The target is methionine synthase from Sporomusa: MEKLLEQIRSAIWEHDAKKVKALTEQAVAEKIEVTTIVNHGLVEGMNQIGEKFKSGNVFIPEVLISARAMMAGMAVVKPLLLEAGVKEKGLLVIGAVKEDLHDIGKNIVTIMFEGAGYKVVDLGLDVSTEKYISAIDEHKPDFVGLAALLTTTMPHMRDTTKAIKEKYPHIKVIVGGAPITQAFANEIGADIYAGDAAMAVERANVVFEN

The starting design is a minibinder of 63 residues: SEDEKEVEMLISILANMPKPNFAHLIMFLMKVIEVIEKSDVDKEKYTKKAEEAFQIGFDKMNQ

Computed backbone of the complex, before any changes:
């Protein structure tokens, strides 16, 4: 077990994405707990690269190559984290509202929710009210997340929030993005305002558990 | 431009990420670089700014 985790960490240091993938698959086949593989193999391997970066022994280009190798291992374990050993907390449907094409905040929220044990359905960008409604009918989510990063797309967030709450009053609507405030969230009838991805997950956890 | 404003906002988040660990910080840098590559911005300028912001966040992690 520890020898295999050491090999994963060494393969990350060696920039060897194929080896990281193969060793991670072997660790799963040997029944090593998936969270142990992630925390003590993959994440710890990157933390060790971080120490070399701190000491000046590697630079950002090498760190990025090692990170890509680590991500090859994460791709092996990510579906297993969601289905085999981590209790699914709920389902989030998320998108950036109509005419909004900025996805970085949405992608951060997606990562944080998946890490917290939620299943995430990402509708992408420029998501119309009709697309949100169709996704809600198909997936029956616990939460719907709307992102707007432009003041000019905030009215689309309002329209979509109101349509969702009218048709599905028990679905919880989370709103966020740089121009979004608690006051605006209250005005449009959103259930949860989050100023960042960590706050979104924290507040969703409170609502879901109650 | 709108792309430049969004990229600069993401770069600011990178430099000011609360309670990062190294793996999370580098994963966010990778995402910022992907956004820069898809955006209509000066890619060399903003990639350098993103790497500088990563360094700032990393230095804060070690304080």
């Amino acid at each position: 077990m520890e020898k295999l985790l050491e090999q994963i960490r060494s393969a990350i240091w060696e920039h060897d994405a194929k080896k990281v993938k193969a060793l991670t698959e072997q660790a799963v086949a040997e029944k090593i707990e998936v969270t142990t593989i992630v925390n003590h193999g993959l994440v710890e391997g990157m933390n060790q690269i971080g120490e070399k970066f701190k000491s000046g022994n590697v630079f950002i280009p090498e760190v990025l190559i090692s990170a890509r190798a680590m991500m090859a291992g994460m791709a092996v374990v990510k579906p297993l984290l969601l289905e085999a050993g981590v209790k699914e907390k709920g389902l989030l449907v998320i998108g950036a509202v109509k005419e909004d094409l900025h996805d970085i905040g949405k992608n951060i929220v997606t990562i944080m929710f998946e890490g917290a044990g939620y299943k995430v359905v990402d509708l992408g960008l420029d998501v119309s009210t009709e697309k949100y409604i169709s996704a809600i009918d198909e997936h029956k989510p616990d939460f719907v997340g709307l992102a707007a990063l432009l003041t000019t797309t905030m009215p689309h967030m309002r329209d979509t929030t109101k349509a969702i709450k009218e048709k599905y009053p028990h679905i919880k609507v989370i709103v966020g993005g740089a121009p979004i405030t608690q006051a605006f969230a209250n005005e449009i009838g959103a259930d949860i305002y989050a100023g960042d991805a960590a706050m979104a997950v924290e507040r969703a956890n409170v609502v879901f558990e109650n | 431009s709108e792309d430049e404003k969004e990229v600069e906002m993401l770069i600011s988040i990178l430099a000011n990420m609360p309670k990062p660990n190294f793996a999370h910080l580098i994963m966010f840098l990778m995402k910022v670089i992907e956004v820069i590559e898809k955006s209509d911005v000066d890619k060399e300028k903003y990639t350098k700014k993103a790497e500088e912001a990563f360094q700032i966040g990393f230095d804060k992690m070690n304080q």

The site is largely helical and nonpolar. At the start, helix 2 of the binder lays F22, I26, L29 and M30 across a target surface that includes M46, V63, L64 and A67, while helix 3 covers target F53, K54 and I60. Nothing here is measured: every structure and every outcome is a prediction. Each candidate changes the binder and is compared with the best design so far, called the baseline.

We begin with I33L in helix 2, where the isoleucine only grazes target L64. Its predicted standing matches the baseline. Leucine rests more fully on target L64, but a fuller contact need not mean a better design, and the change is set aside.

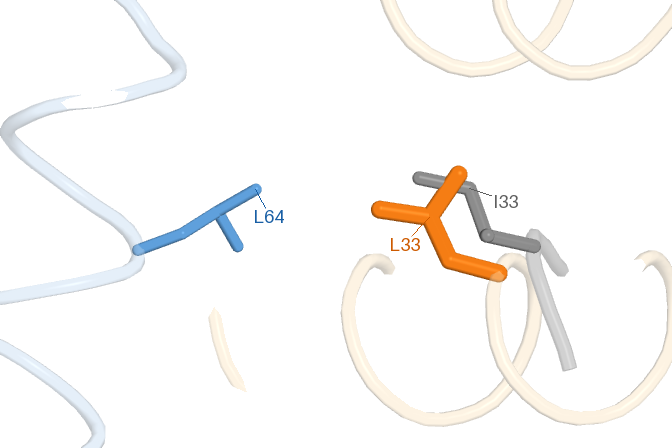
I33L beside target L64, with the old side chain in gray, the new one in orange and the target in blue. Throughout, dashed lines are the polar contacts of just the one model drawn; the description keeps to bonds found in a majority of the models.

I26E replaces a helix 2 isoleucine that sits against target V63, L64 and A67. The prediction flags it as probably looser than the baseline. No reliable pose emerges, but a reasonable inference is that a carboxylate gives up water here and finds no polar partner in return.

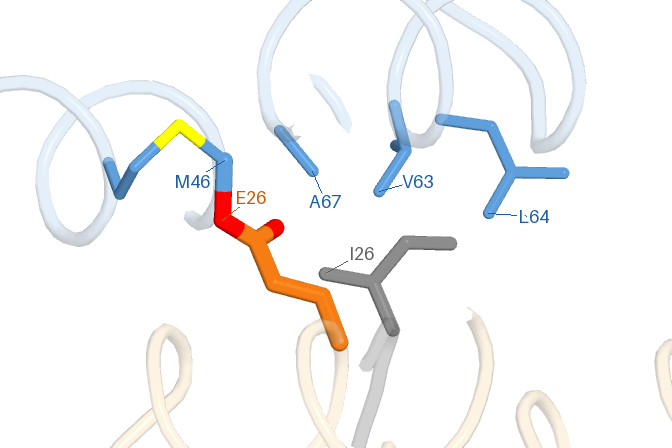
I26E with target M46, V63, L64 and A67.

E6H alters a helix 1 glutamate that has no lasting contact with the target. With this change, the binder is expected to rank alongside the baseline. The pose shifts and the histidine meets target H102, with no evident net gain, so E6 stays.

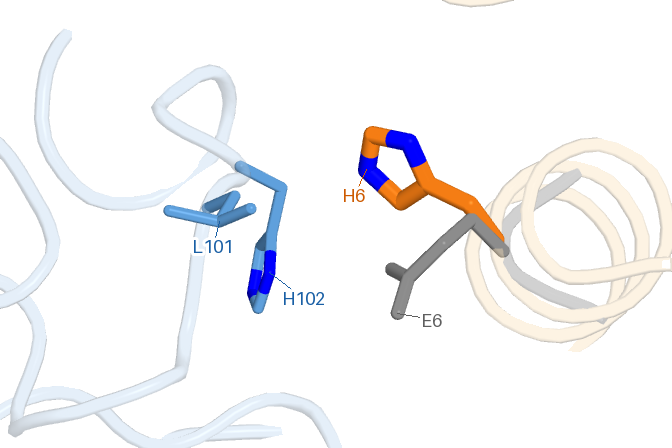
E6H near target L101 and H102, with the old binder laid onto the new pose.

K19F lies in the loop between helices 1 and 2, where the lysine has no steady target partner. This candidate is predicted to outperform the baseline. The ring settles on target G115; elsewhere, binder M17 reaches target A116, and the backbone of binder A23 hydrogen-bonds to target N47. Glycine leaves the backbone exposed, which plausibly gives a flat ring somewhere to lie. K19F is carried forward.

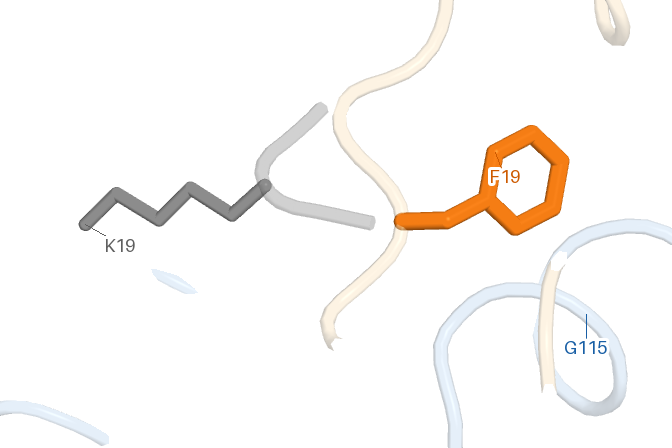
K19F at target G115, with the old binder superimposed on the new pose.

In the same loop, M17S shortens the methionine that now touches target A116. Predicted binding is probably indistinguishable from the baseline. Serine only brushes target M112, suggesting that the methionine contributes little in this design. The change is not kept.

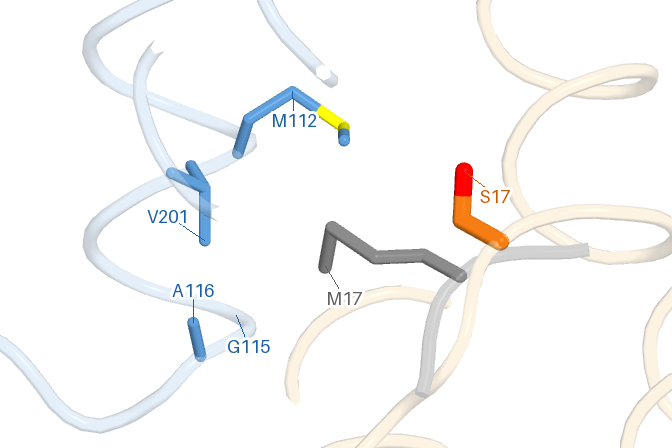
M17S with target M112, G115, A116 and V201.

F28M removes a helix 2 ring that lies on target I111 and M112. The binder likely ranks level with the baseline in modelled binding. Methionine holds on to target I111 and trades M112 for E114 and G115, so one nonpolar side chain seems able to stand in for the other. F28 remains.

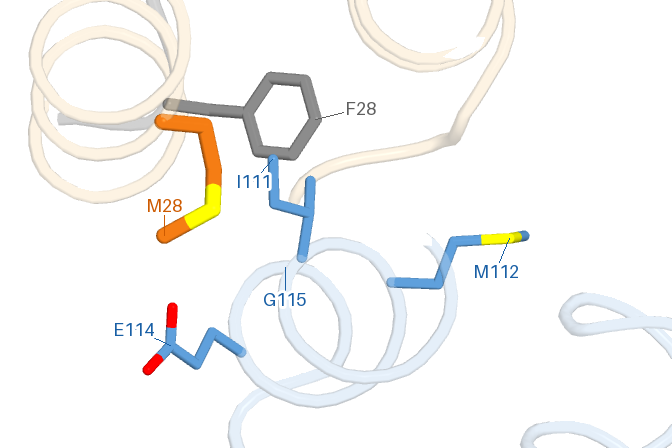
F28M with target I111, M112, E114 and G115.

M17W puts a bulky indole in place of the methionine on target A116. Its computed standing against the baseline is a tie. Tryptophan reaches target M112, A198 and V201, yet neither a smaller nor a larger residue has made a clear difference on this baseline. Methionine stays.

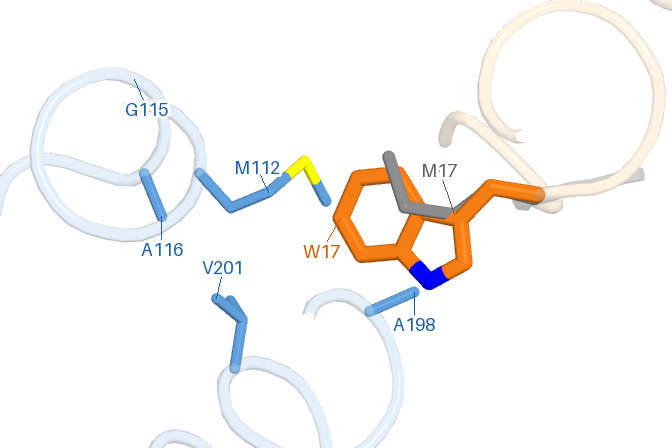
M17W with target M112, G115, A116, A198 and V201.

F58L takes us to helix 3, where the phenylalanine leans on target F53 and K54. The prediction marks it as probably far looser than the baseline. There is no dependable pose to inspect. Leucine is still hydrophobic, so the loss may reflect the reach and flat face that a ring offers to the target's phenylalanine and lysine stem.

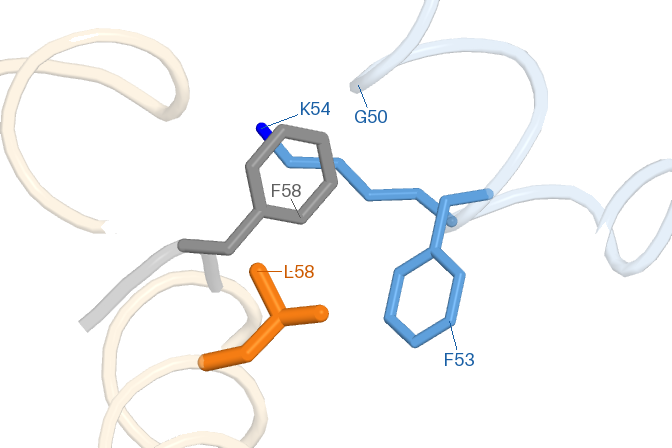
F58L with target G50, F53 and K54.

The next candidate pairs I13A in helix 1 with I33L in helix 2; the two isoleucines touch target M112 and L64, respectively. With both changes, the binder is predicted to rank far above the baseline. Each new residue keeps its partner, and binder L10 gains contact with target M112. Meanwhile, binder F22 leaves target F53, and the hydrogen bond to target N47 disappears.

A smaller residue at 13 may let helix 1 settle more snugly. I33L made little difference alone, but that was on an earlier baseline, so the credit belongs to the pair. Both are carried forward.

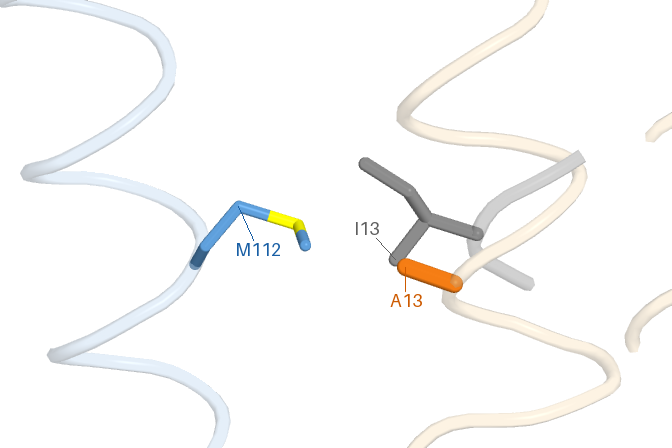
I13A beside target M112.

P20E replaces the loop proline resting on target A116. This candidate is computed to underperform the baseline. Glutamate finds no steady partner, binder M17 loses target G115, and binder H24 loses its hydrogen bond to target E88. Proline restricts the backbone and may hold the loop in a shape that serves its neighbors.

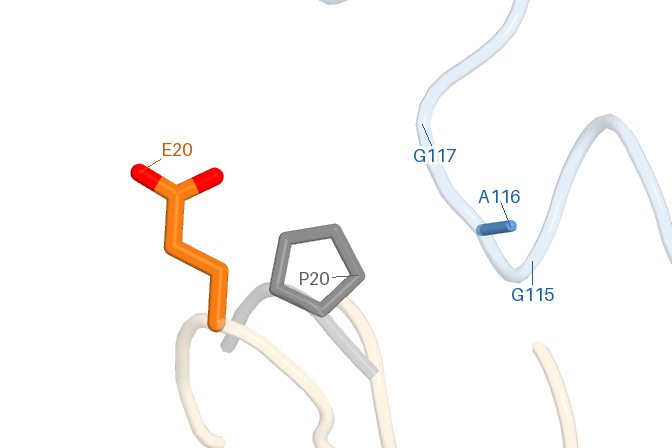
P20E with target G115, A116 and G117.

I26L and E51K come together. The isoleucine contacts target V63, L64 and A67, and the helix 3 glutamate lies against target I60. The pair is flagged as probably looser than the baseline in predicted binding. Leucine exchanges target L64 for M46, while lysine stays on target I60. Either the altered branching or the reversed charge could be responsible; the contacts do not tell us which.

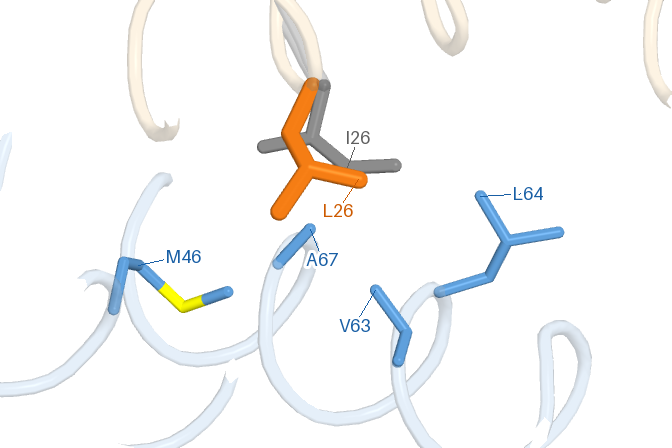
I26L with target M46, V63, L64 and A67.

Now consider A23V with F58D. The helix 2 alanine touches target V43 and M70, and the phenylalanine covers target G50, F53 and K54. With these changes, the binder is expected to rank below the baseline. Valine adds target M46, aspartate keeps target F53 and forms a salt bridge with target K54, and binder L10 loses target M112. Given F58L, the salt bridge may be poor compensation for the ring, though valine could share the blame.

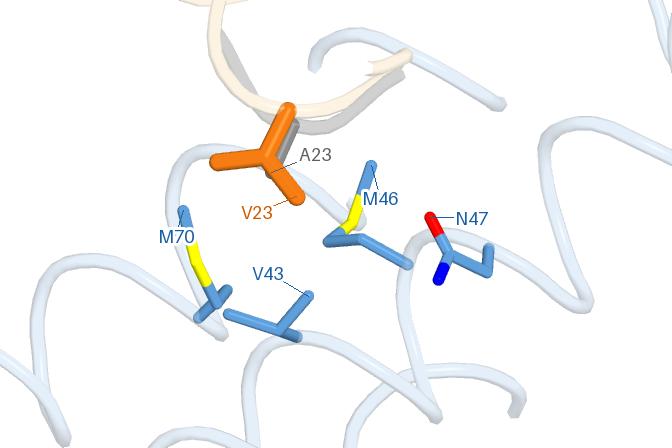
A23V with target V43, M46, N47 and M70.

M17S returns, on a baseline where the methionine spans target M112, G115, A116 and V201. Its predicted standing is below the baseline. Serine just skims target M112 and A198, and binder L10 loses target M112. Binder M9 does gain target I108, and binder F22 gains target F53 and a backbone hydrogen bond to target N47. Methionine presumably matters more now that it covers more surface: the same change can be harmless in one design and costly in another.

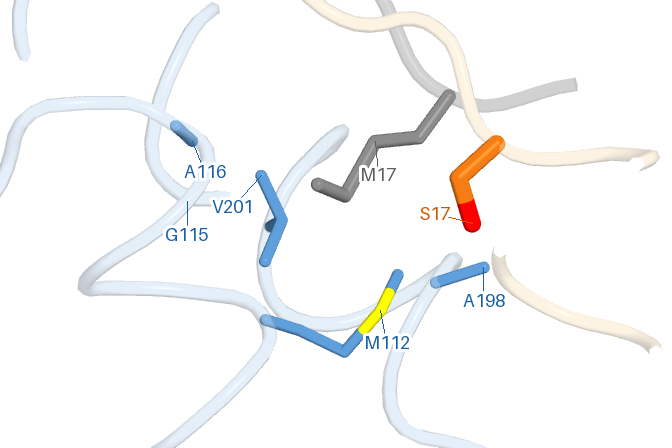
M17S with target M112, G115, A116, A198 and V201.

P20S puts a small, uncharged residue in place of the proline on target A116. Modelled binding is probably looser than the baseline. Like glutamate, serine makes no lasting contact. Charge alone therefore cannot explain both results, and the likelier common cause is the loss of proline's packing or rigidity.

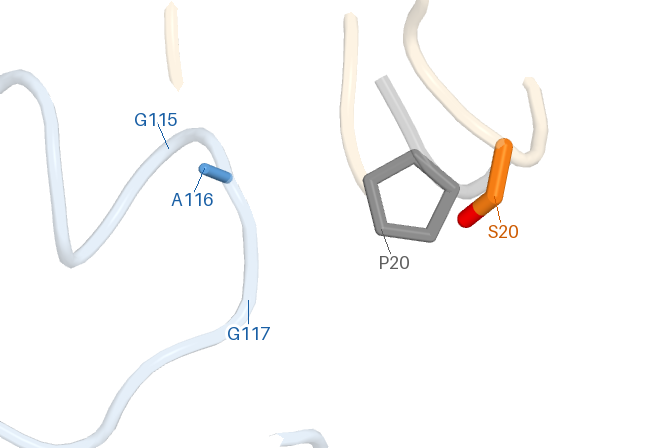
P20S with target G115, A116 and G117.

L10R changes the helix 1 leucine lying across target I108, I111 and M112. With arginine, the binder is predicted to rank far below the baseline. The new side chain has no stable contact and the pose shifts, parting binder E6, A13 and M17 from target I108, M112 and G115, respectively. Leucine appears to anchor this helix on a nonpolar patch ill suited to a charged group.

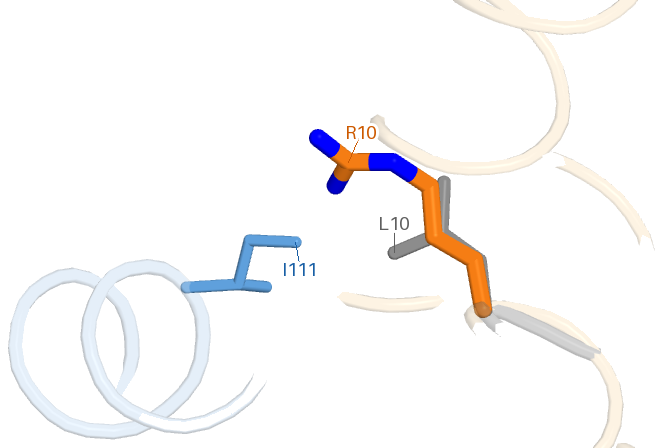
L10R near target I111, with the old binder laid onto the new pose.

I26V trims one carbon from the isoleucine against target V63, L64 and A67. This candidate is predicted to outperform the baseline, and it is kept. Valine touches target M46, V63 and A67, just as leucine did, so the partners alone do not explain the gain. A compact, β-branched side chain may simply fit with less crowding.

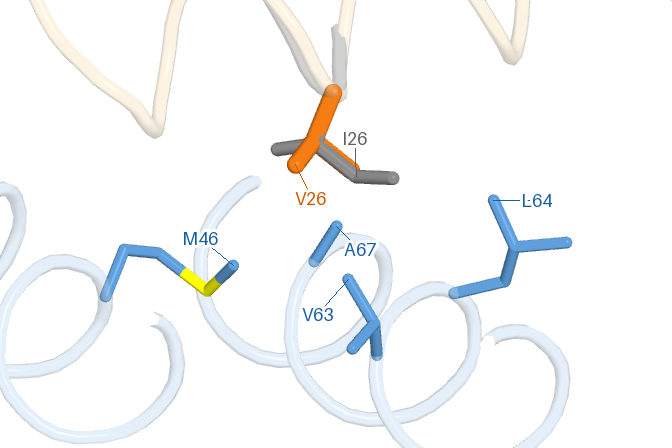
I26V with target M46, V63, L64 and A67.

The best design overall carries I13A, K19F, I26V and I33L. It ranks far above the start in predicted binding, and its interface is modelled with confidence.

Its sequence is: SEDEKEVEMLISALANMPFPNFAHLVMFLMKVLEVIEKSDVDKEKYTKKAEEAFQIGFDKMNQ

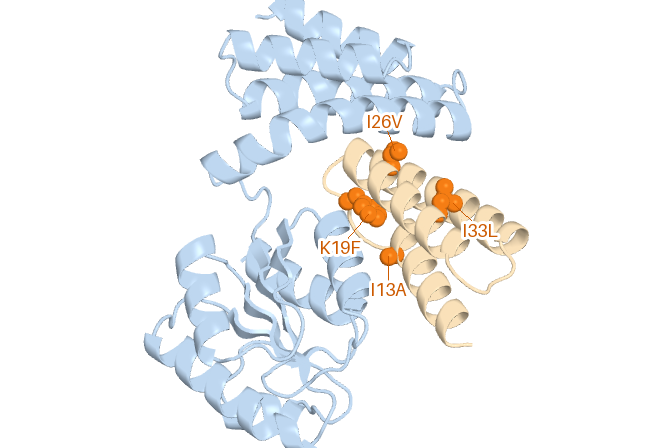
The final complex, with the target in pale blue, the binder in pale orange and the side chains that differ from the start as orange spheres.

The predictions favor a binder that covers two mostly nonpolar patches. On the first, binder F22, A23, V26, M27, L29 and M30 pack around target M46, V63, L64, A67, M70 and M71, while binder F54 and F58 meet target F53. Position 26 does best with a compact hydrophobic residue, and position 58 with its aromatic ring.

On the second patch, target I108, I111, M112, G115 and A116 receive helix 1 and the loop. Here the predictions favor leucine at binder position 10, a long nonpolar side chain at 17, a ring at 19 and proline at 20, along with a small alanine at 13 paired with leucine at 33. They disfavor charge at 10 or 26, giving up the ring at 58 or the proline at 20, and shortening M17 once it lies broadly against the target.